Researcher: The target is the PRD domain-containing protein from Photobacterium, and the binder is a nanobody. Residues are numbered sequentially along each chain.
Target sequence: MKERLQLLQEAAVISAESANRCHKISELIETRLKVDTENEQFQMLIIHLARAFDRINNGAPIDHGMDDEMFAEIMMDPIFPQVDILNREIIRIMNVVVPKAENSFFLSNILSLYYSVSEEA
Starting nanobody: QVQLQESGGGLVQAGGSLRLSCAASGSTISNQMMGWYRQAPGKEREFVATILITGGTYYADSVKGRFTISRDNAKNTVYLQMNSLKPEDTAVYYCAVIFYMGRSSSDDLNYWGQGTQVTVSS

In silico complex, binder last:
Amino acid sequence: MKERLQLLQEAAVISAESANRCHKISELIETRLKVDTENEQFQMLIIHLARAFDRINNGAPIDHGMDDEMFAEIMMDPIFPQVDILNREIIRIMNVVVPKAENSFFLSNILSLYYSVSEEA
Amino acid sequence: QVQLQESGGGLVQAGGSLRLSCAASGSTISNQMMGWYRQAPGKEREFVATILITGGTYYADSVKGRFTISRDNAKNTVYLQMNSLKPEDTAVYYCAVIFYMGRSSSDDLNYWGQGTQVTVSS
Repeated sequence: MKERLQLLQEAAVISAESANRCHKISELIETRLKVDTENEQFQMLIIHLARAFDRINNGAPIDHGMDDEMFAEIMMDPIFPQVDILNREIIRIMNVVVPKAENSFFLSNILSLYYSVSEEA
Repeated sequence: QVQLQESGGGLVQAGGSLRLSCAASGSTISNQMMGWYRQAPGKEREFVATILITGGTYYADSVKGRFTISRDNAKNTVYLQMNSLKPEDTAVYYCAVIFYMGRSSSDDLNYWGQGTQVTVSS
């Protein structure tokens, strides 16, 4: 994961700060979920978080979150409590105020990762 | 990296039906939010339908009751069944892996297929 974040930083796809914070986030997720670094959902989640960090830090967060009906279905999933706990730890590492619109997709994408990991088992 | 290939488009008379397919390769889509968007000439790309990882399906008001999104995880494929087609449904239809539903193309992390043309004649 570190090498991929470094390549994206060198290509100016993501900022140096987002690469650094998302490296720490990737270590948290690897430890928590025992996920393979080659897992595609994991790689995409980390890139999503890095791009979102840059949007937020540049004052241009997305303005449309997940529709309330869709988000309610995400929150009703049996594993949402675990997703929510991990999401709060991720936001602490990001160390920015994450708007609700961005956070709705963080939670959706973390949920996807949990299911991806359980399929690998 | 996932690659998406749409198929099933074509010319159809108003009131007819088409079934679009989106075959994914390079990654499993079973745990991803998938959707369909469309773009008519001179218009912005618009949302059509989505299927959540939880199985719930959601539709734009303009297609609700006529279109059905579904997923076959064994075939790594998403479908859009389009019934009661209208000339207004004429567009290029794009399959997507959806990571966010923002409007900015510069921050578009969604994966897009190349699109399939649907033309509904009156």
All structures here, and the direction of every change in binding, are computed predictions that no measurement has confirmed.

Round one has three substitutions: Gly55 to Ser and Tyr58 to His in CDR2, and Asp107 to Asn in CDR3. In the starting design, Tyr58 hydrogen-bonds to the target's Glu73 and to the backbone of Glu69, and lies against Glu69 and Met70. Asp107 forms a salt bridge with the target's Arg51, and Gly55 only grazes Glu73. Does this make a weaker binder?

Modeller: Yes, a weaker binder is predicted, so the start remains the current lead. His58 keeps Glu73 and Met70 but loses the bond to Glu69's backbone. Asn107 and Ser55 have no steady contact. A likely factor is charge: Asn cannot replace Asp's salt bridge to Arg51. The three changes are not separated, though.

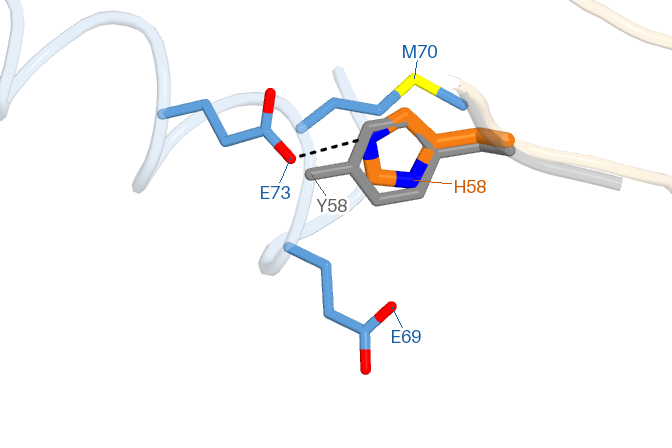
Tyr58 to His, with the old side chain in gray, the new one in orange and the target's Glu69, Met70 and Glu73 in blue. Each close-up shows one of several predicted models, with close polar atoms joined by dashes; a bond that most other predictions lack is treated as absent in the text.

Researcher: Next, Gln32 to Asn in CDR1 with Met101 to Pro in CDR3. Gln32 hydrogen-bonds to the target's Gln41, and Met101 rests against its Phe105. How would you characterise the impact on the bound state?

Modeller: The bound state is predicted to be destabilised. Asn32 is left with only marginal contacts, while Pro101 still meets Phe105. Nearby, Tyr100 picks up hydrogen bonds to the target's His48 and Arg55, but Phe99 loses its backbone bond to Asn109. Asn's shorter side chain may explain the lost Gln41 bond; which substitution matters more is open.

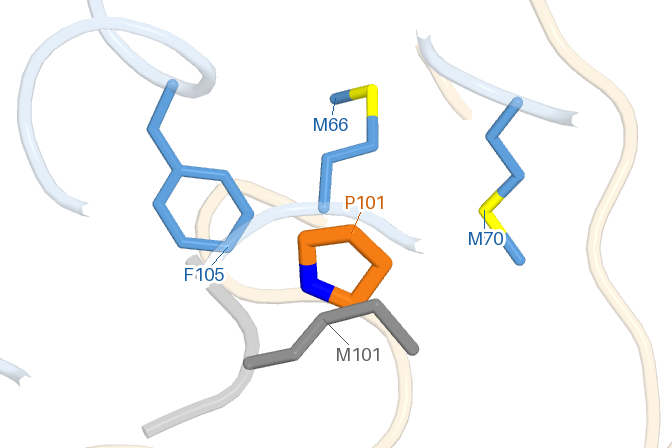
Met101 to Pro, shown with the target's Met66, Met70 and Phe105.

Researcher: Round three starts again from the unchanged lead: Leu52 to Asn in CDR2 and Phe99 to Leu in CDR3. Leu52 sits against the target's Met70 and Glu73. Phe99 covers Met44 and makes a backbone hydrogen bond to Asn109. Does the variant retain, exceed or fall short of the lead's binding?

Modeller: It is predicted to fall far short. The model gives no trustworthy bound arrangement, so there are no new contacts to read. One plausible reason is that polar Asn is a poor partner for Met70, but Phe99 changed too.

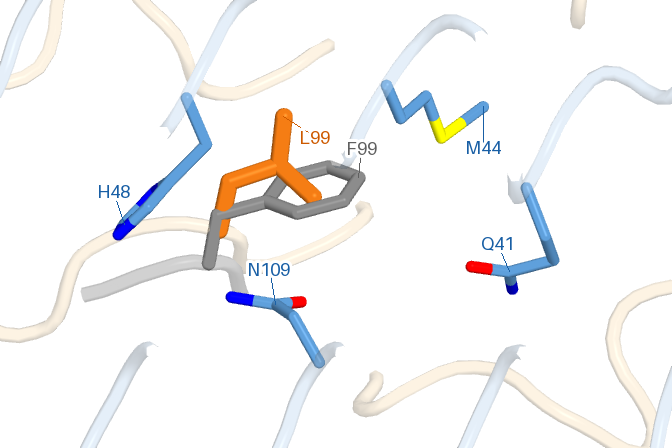
Phe99 to Leu, shown with the target's Gln41, Met44, His48 and Asn109.

Researcher: Now Ser27 to Thr in CDR1, Thr54 to Val in CDR2 and Met101 to Glu in CDR3. Ser27 has a faint contact with the target's Glu40. Thr54 hydrogen-bonds to Glu73 and also touches Asp77, and Met101 lies on Phe105. Up, down or flat?

Modeller: Down, by a large predicted margin, and again without a dependable pose. Val54 cannot make the side-chain hydrogen bond that Thr54 made to Glu73, and Glu101 would put a charge beside Phe105. Either could contribute, and the round cannot say which.

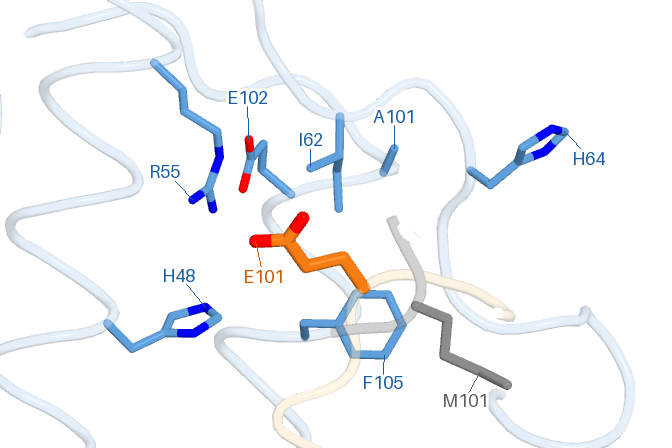
Met101 to Glu, laid onto the earlier design's pose, with the target's His48, Arg55, Ile62, His64, Ala101, Glu102 and Phe105.

Researcher: Two CDR3 substitutions follow: Ile98 to Ser and Tyr100 to Val. Ile98 lightly touches the target's Asn109, and Tyr100 lies against Ile62 and Phe105. Is this better, worse or the same as the current lead?

Modeller: Worse, according to the prediction. Val100 still reaches Phe105 but not Ile62, and Ser98 keeps its light touch on Asn109. The smaller Val probably covers less of this nonpolar patch, though Ser98 may also play a part.

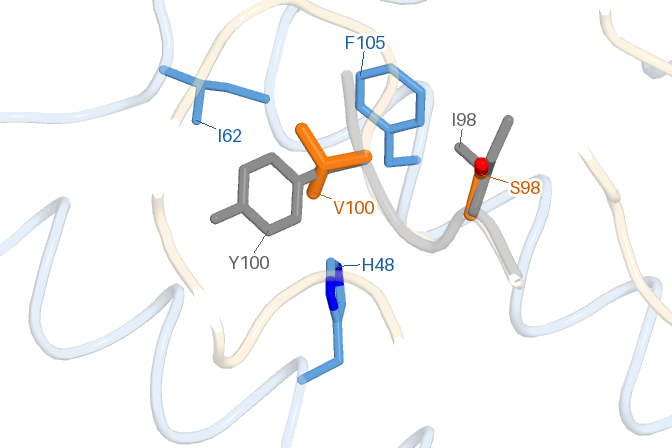
Tyr100 to Val and Ile98 to Ser, shown with the target's His48, Ile62 and Phe105.

Researcher: Tyr58 to Lys comes with Tyr100 to Gly. In the lead, Tyr58 holds Glu69, Met70 and Glu73, while Tyr100 covers Ile62 and Phe105. Is the variant worse at binding than the lead?

Modeller: Yes, far worse in the predictions. Lys58 forms a new salt bridge with the target's Asp67 and stays on Met70, but gives up Glu69 and Glu73. Gly100 hardly meets Phe105 or His48. With no side chain, Gly probably leaves the nonpolar patch open; the new salt bridge evidently does not make up for the combined losses.

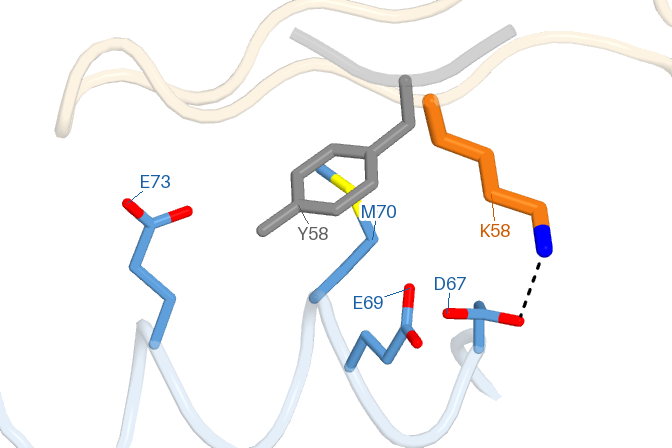
Tyr58 to Lys, shown with the target's Asp67, Glu69, Met70 and Glu73.

Researcher: Tyr100 to Leu is paired with Ser106 to Asn, both in CDR3. Tyr100 has the same Ile62 and Phe105 contacts as before, and Ser106 slightly touches the target's Arg51. Is this a weaker binder?

Modeller: Not weaker; it is predicted to be stronger. Both substitutions carry forward as the current lead. Leu100 keeps Ile62 and Phe105, and Asn106 gains a backbone hydrogen bond to Arg51. Leu is nonpolar throughout, which suits that patch, but the credit is shared between the two changes.

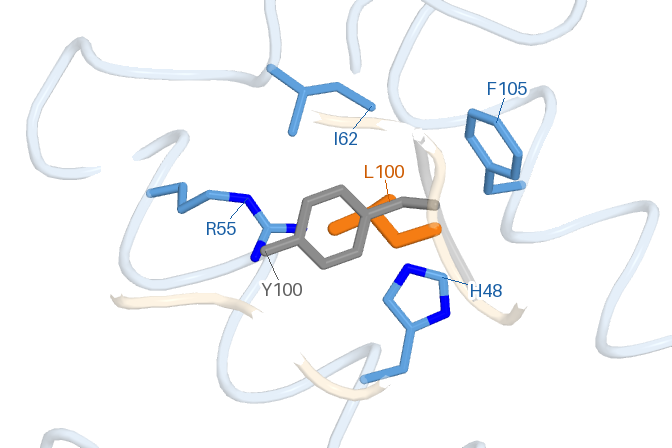
Tyr100 to Leu, shown with the target's His48, Arg55, Ile62 and Phe105.

Researcher: From that new lead, CDR2 takes Leu52 to Asp and Gly56 to Lys. Leu52 lies on the target's Met70 and Glu73, and Gly56 makes a backbone hydrogen bond to Glu73. What happens to the bound state?

Modeller: It is predicted to be strongly destabilised, with no reliable pose. Asp52 would swap a nonpolar contact with Met70 for a negative charge close to Glu73, a likely penalty. Lys56 cannot be ruled in or out as a cause.

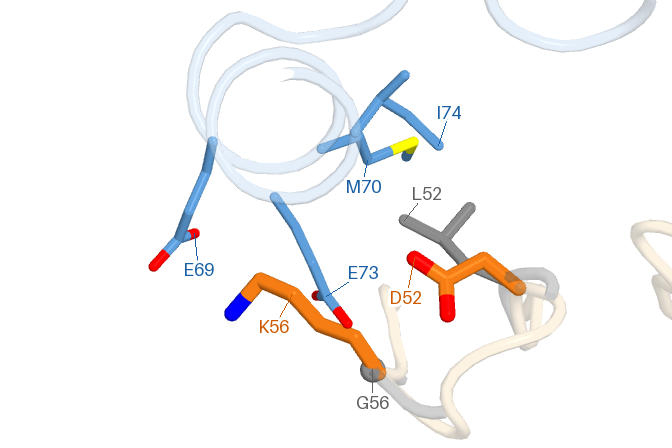
Leu52 to Asp and Gly56 to Lys, laid onto the earlier design's pose, with the target's Glu69, Met70, Glu73 and Ile74.

Researcher: Gly56 to His is now combined with Tyr58 to His. Gly56 still offers its backbone bond to Glu73, and Tyr58 its bonds to Glu73 and Glu69's backbone. Does the variant retain, exceed or fall short of the lead's binding?

Modeller: It falls far short, as predicted. His56 leans on Glu73 without the backbone bond. His58 touches Glu69 and Met70 but makes neither of Tyr58's hydrogen bonds, and neighbouring Thr54 loses its bond to Glu73 as well. The added bulk at position 56 may disturb this polar cluster.

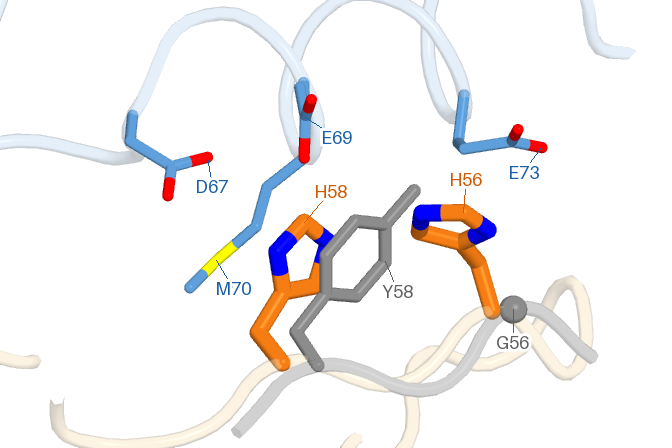
Tyr58 to His and Gly56 to His, shown with the target's Asp67, Glu69, Met70 and Glu73.

Researcher: Thr28 to Val in CDR1 joins Phe99 to Trp in CDR3. Thr28 makes a marginal contact with the target's Glu119. Phe99 covers Met44 and has its backbone bond to Asn109. Up, down or flat?

Modeller: Flat in the predictions, so the lead stands. Trp99 keeps both interactions and spreads onto Gln41 and Leu45, while Val28 is as marginal as Thr28. The contacts do not explain why the larger aromatic surface brings no gain.

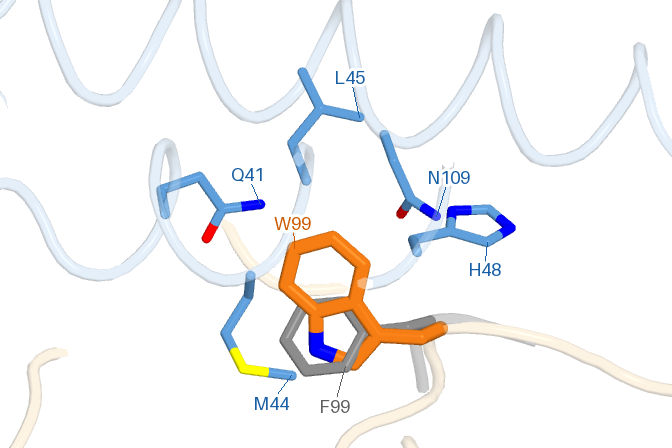
Phe99 to Trp, shown with the target's Gln41, Met44, Leu45, His48 and Asn109.

Researcher: Leu100 goes back to Tyr, alongside Gln32 to Asn and Met101 to Pro. In the lead, Leu100 covers Ile62 and Phe105, Gln32 bonds to Gln41, and Met101 meets Met70 and Phe105. Better, worse or the same?

Modeller: Much worse, by prediction. Tyr100 still reaches Ile62 and Phe105, and Asn32 this time keeps the Gln41 bond. Pro101 retains Phe105 but loses Met70, perhaps because it is smaller than Met. That seems a modest loss for so large a drop, so the contacts leave much unexplained.

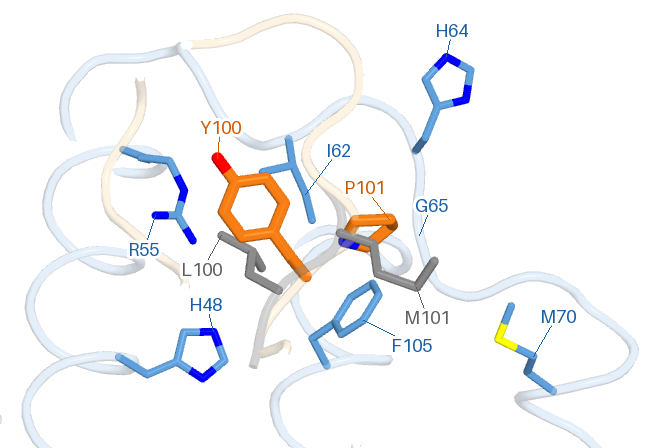
Leu100 to Tyr and Met101 to Pro, shown with the target's His48, Arg55, Ile62, His64, Gly65, Met70 and Phe105.

Researcher: Gly56 to Asp comes with Asn106 to Pro. Each original residue makes a backbone hydrogen bond, Gly56 to the target's Glu73 and Asn106 to its Arg51. Is the variant worse than the lead?

Modeller: Yes, far worse is the prediction, and no convincing pose emerges. Asp56 would face Glu73 with like charge. That cannot be the whole story at position 56, since positively charged Lys also came with a large drop; having any side chain there may be the shared problem. Pro106 remains a second suspect.

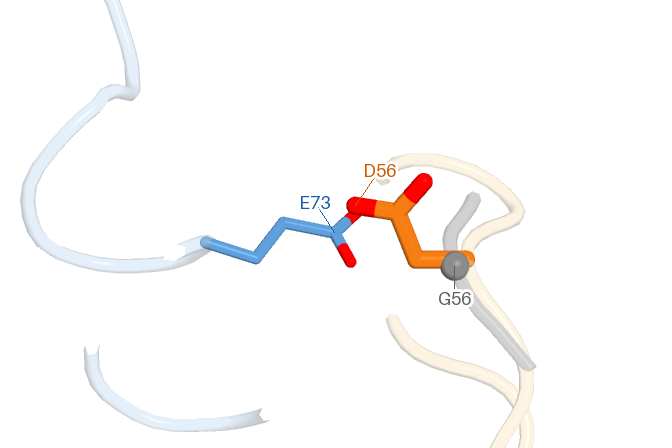
Gly56 to Asp, laid onto the earlier design's pose, with the target's Glu73.

Researcher: Two neighbours in CDR3 change together: Phe99 to Val and Leu100 to Phe. Phe99 has its Met44 contact and backbone bond to Asn109, and Leu100 covers Ile62 and Phe105. Is this a weaker binder?

Modeller: Not weaker, just about equivalent in the predictions, and the lead is kept. Val99 holds Met44, adds His48 and preserves the backbone bond. Phe100 covers the same two residues as Leu100. Both replacements are nonpolar, which probably lets them serve these surfaces.

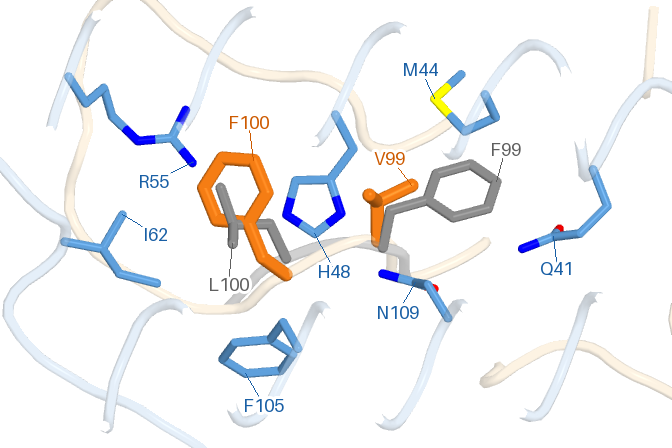
Phe99 to Val and Leu100 to Phe, shown with the target's Gln41, Met44, His48, Arg55, Ile62, Phe105 and Asn109.

Researcher: Asn31 to His and Gln32 to Asn in CDR1 are joined by Gly102 to Thr in CDR3. Asn31 makes a backbone bond to the target's Ser112, touches Tyr115 and hydrogen-bonds to Glu119. Gln32 bonds to Gln41, and Gly102 has no steady contact. How is the bound state affected?

Modeller: It is predicted to be stabilised, and all three substitutions enter the current lead. His31 keeps every Asn31 interaction and lies more fully against Glu119. Asn32 keeps the Gln41 bond, and Thr102 still contacts nothing steadily. Ile53 also gains Tyr115, although Ser30 loses its bond to Glu119. The larger, aromatic His may suit Tyr115, but its share of the gain is not isolated.

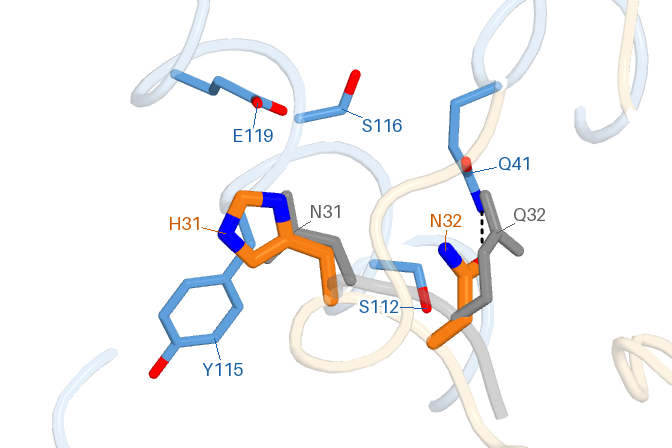
Asn31 to His and Gln32 to Asn, shown with the target's Gln41, Ser112, Tyr115, Ser116 and Glu119.

Researcher: On that lead, Ser30 to Arg is tried with Leu100 to Tyr and Met101 to Pro. Ser30 now has no steady contact, Leu100 lies on Phe105, and Met101 meets Met70 and Phe105. Does the variant retain, exceed or fall short of the lead's binding?

Modeller: It falls far short in the predictions, despite several new contacts. Arg30 forms a salt bridge with Glu119, Tyr100 bonds to His48 and Arg55, and Pro101 touches Ile62, His64 and Phe105. Against that, Asn106 loses its backbone bond to Arg51, and Asp107 its salt bridge with Arg55. Losing that charge pairing may matter, but the contacts do not fully account for the drop.

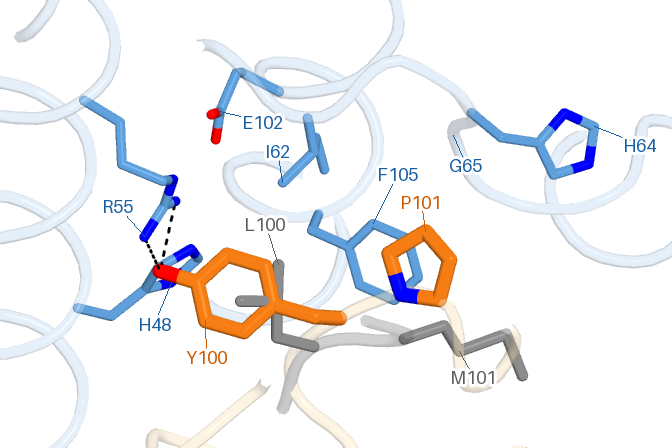
Leu100 to Tyr and Met101 to Pro, shown with the target's His48, Arg55, Ile62, His64, Gly65, Glu102 and Phe105.

Researcher: The same Ser30 to Arg and Leu100 to Tyr are then tested with Met101 left alone. The starting contacts are those of the last round. Up, down or flat?

Modeller: Down, again by a large predicted margin, so Pro101 is not needed for the drop. Arg30 still pairs with Glu119, and Tyr100 meets only Phe105. Asn106 loses its bond to Arg51, and Tyr111 its bond to the target's Glu40. Tyr is more polar than Leu, which may suit Phe105 less well, but Arg30 is not cleared.

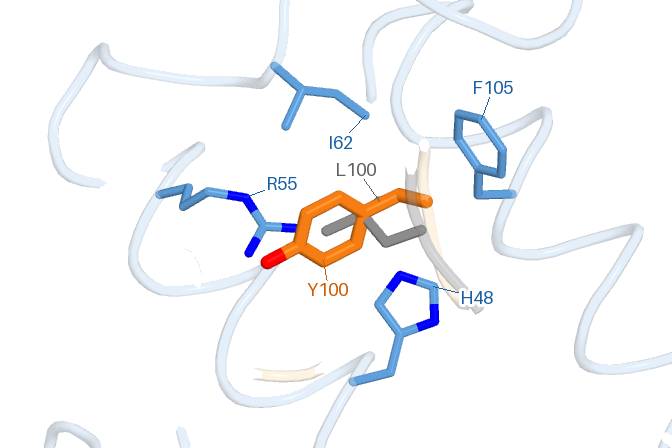
Leu100 to Tyr, shown with the target's His48, Arg55, Ile62 and Phe105.

Researcher: Which design finishes as the best?

Modeller: The lead from the round with His31, Asn32 and Thr102, which also carries Leu100 and Asn106. It is predicted to bind far more strongly than the start.
Final nanobody: QVQLQESGGGLVQAGGSLRLSCAASGSTISHNMMGWYRQAPGKEREFVATILITGGTYYADSVKGRFTISRDNAKNTVYLQMNSLKPEDTAVYYCAVIFLMTRSSNDDLNYWGQGTQVTVSS

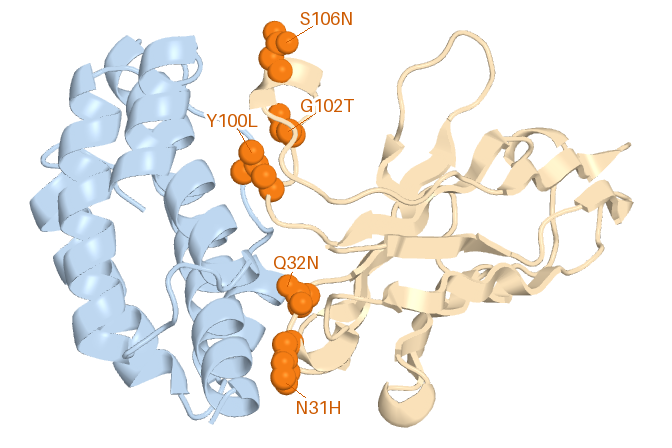
The whole final complex, with the target in pale blue, the binder in pale orange, and the side chains that differ from the start as orange spheres.

Researcher: What does this target want from a binder?

Modeller: The predictions favor a CDR2 that fits the target's Glu69, Met70 and Glu73. Keep Tyr58, whose His and Lys replacements all came with losses, and a nonpolar Leu52 over Met70. Keep Gly56 without a side chain: Lys, His and Asp each accompanied a large drop, though always with another change. Thr54's bond to Glu73 also looks worth keeping.

In CDR3, position 100 wants a nonpolar side chain large enough to cover Phe105. Leu does best, Phe looks similar, Val and Gly came with losses, and returning to Tyr did so repeatedly. Position 99 tolerates Phe, Trp or Val over Met44. Met101 is best left alone, since neither Pro nor Glu appeared in an improved design. Asp107 offers the negative charge that Arg51 and Arg55 call for, and Asn106 adds a backbone bond to Arg51.

In CDR1, His31 suits Ser112, Tyr115 and Glu119, and either Gln or Asn at position 32 can bond to Gln41. Avoid assuming that a new salt bridge means a gain: Lys58 and Arg30 each formed one in designs predicted to be far weaker. Most of these changes were made in combination, so the lessons for single positions remain tentative.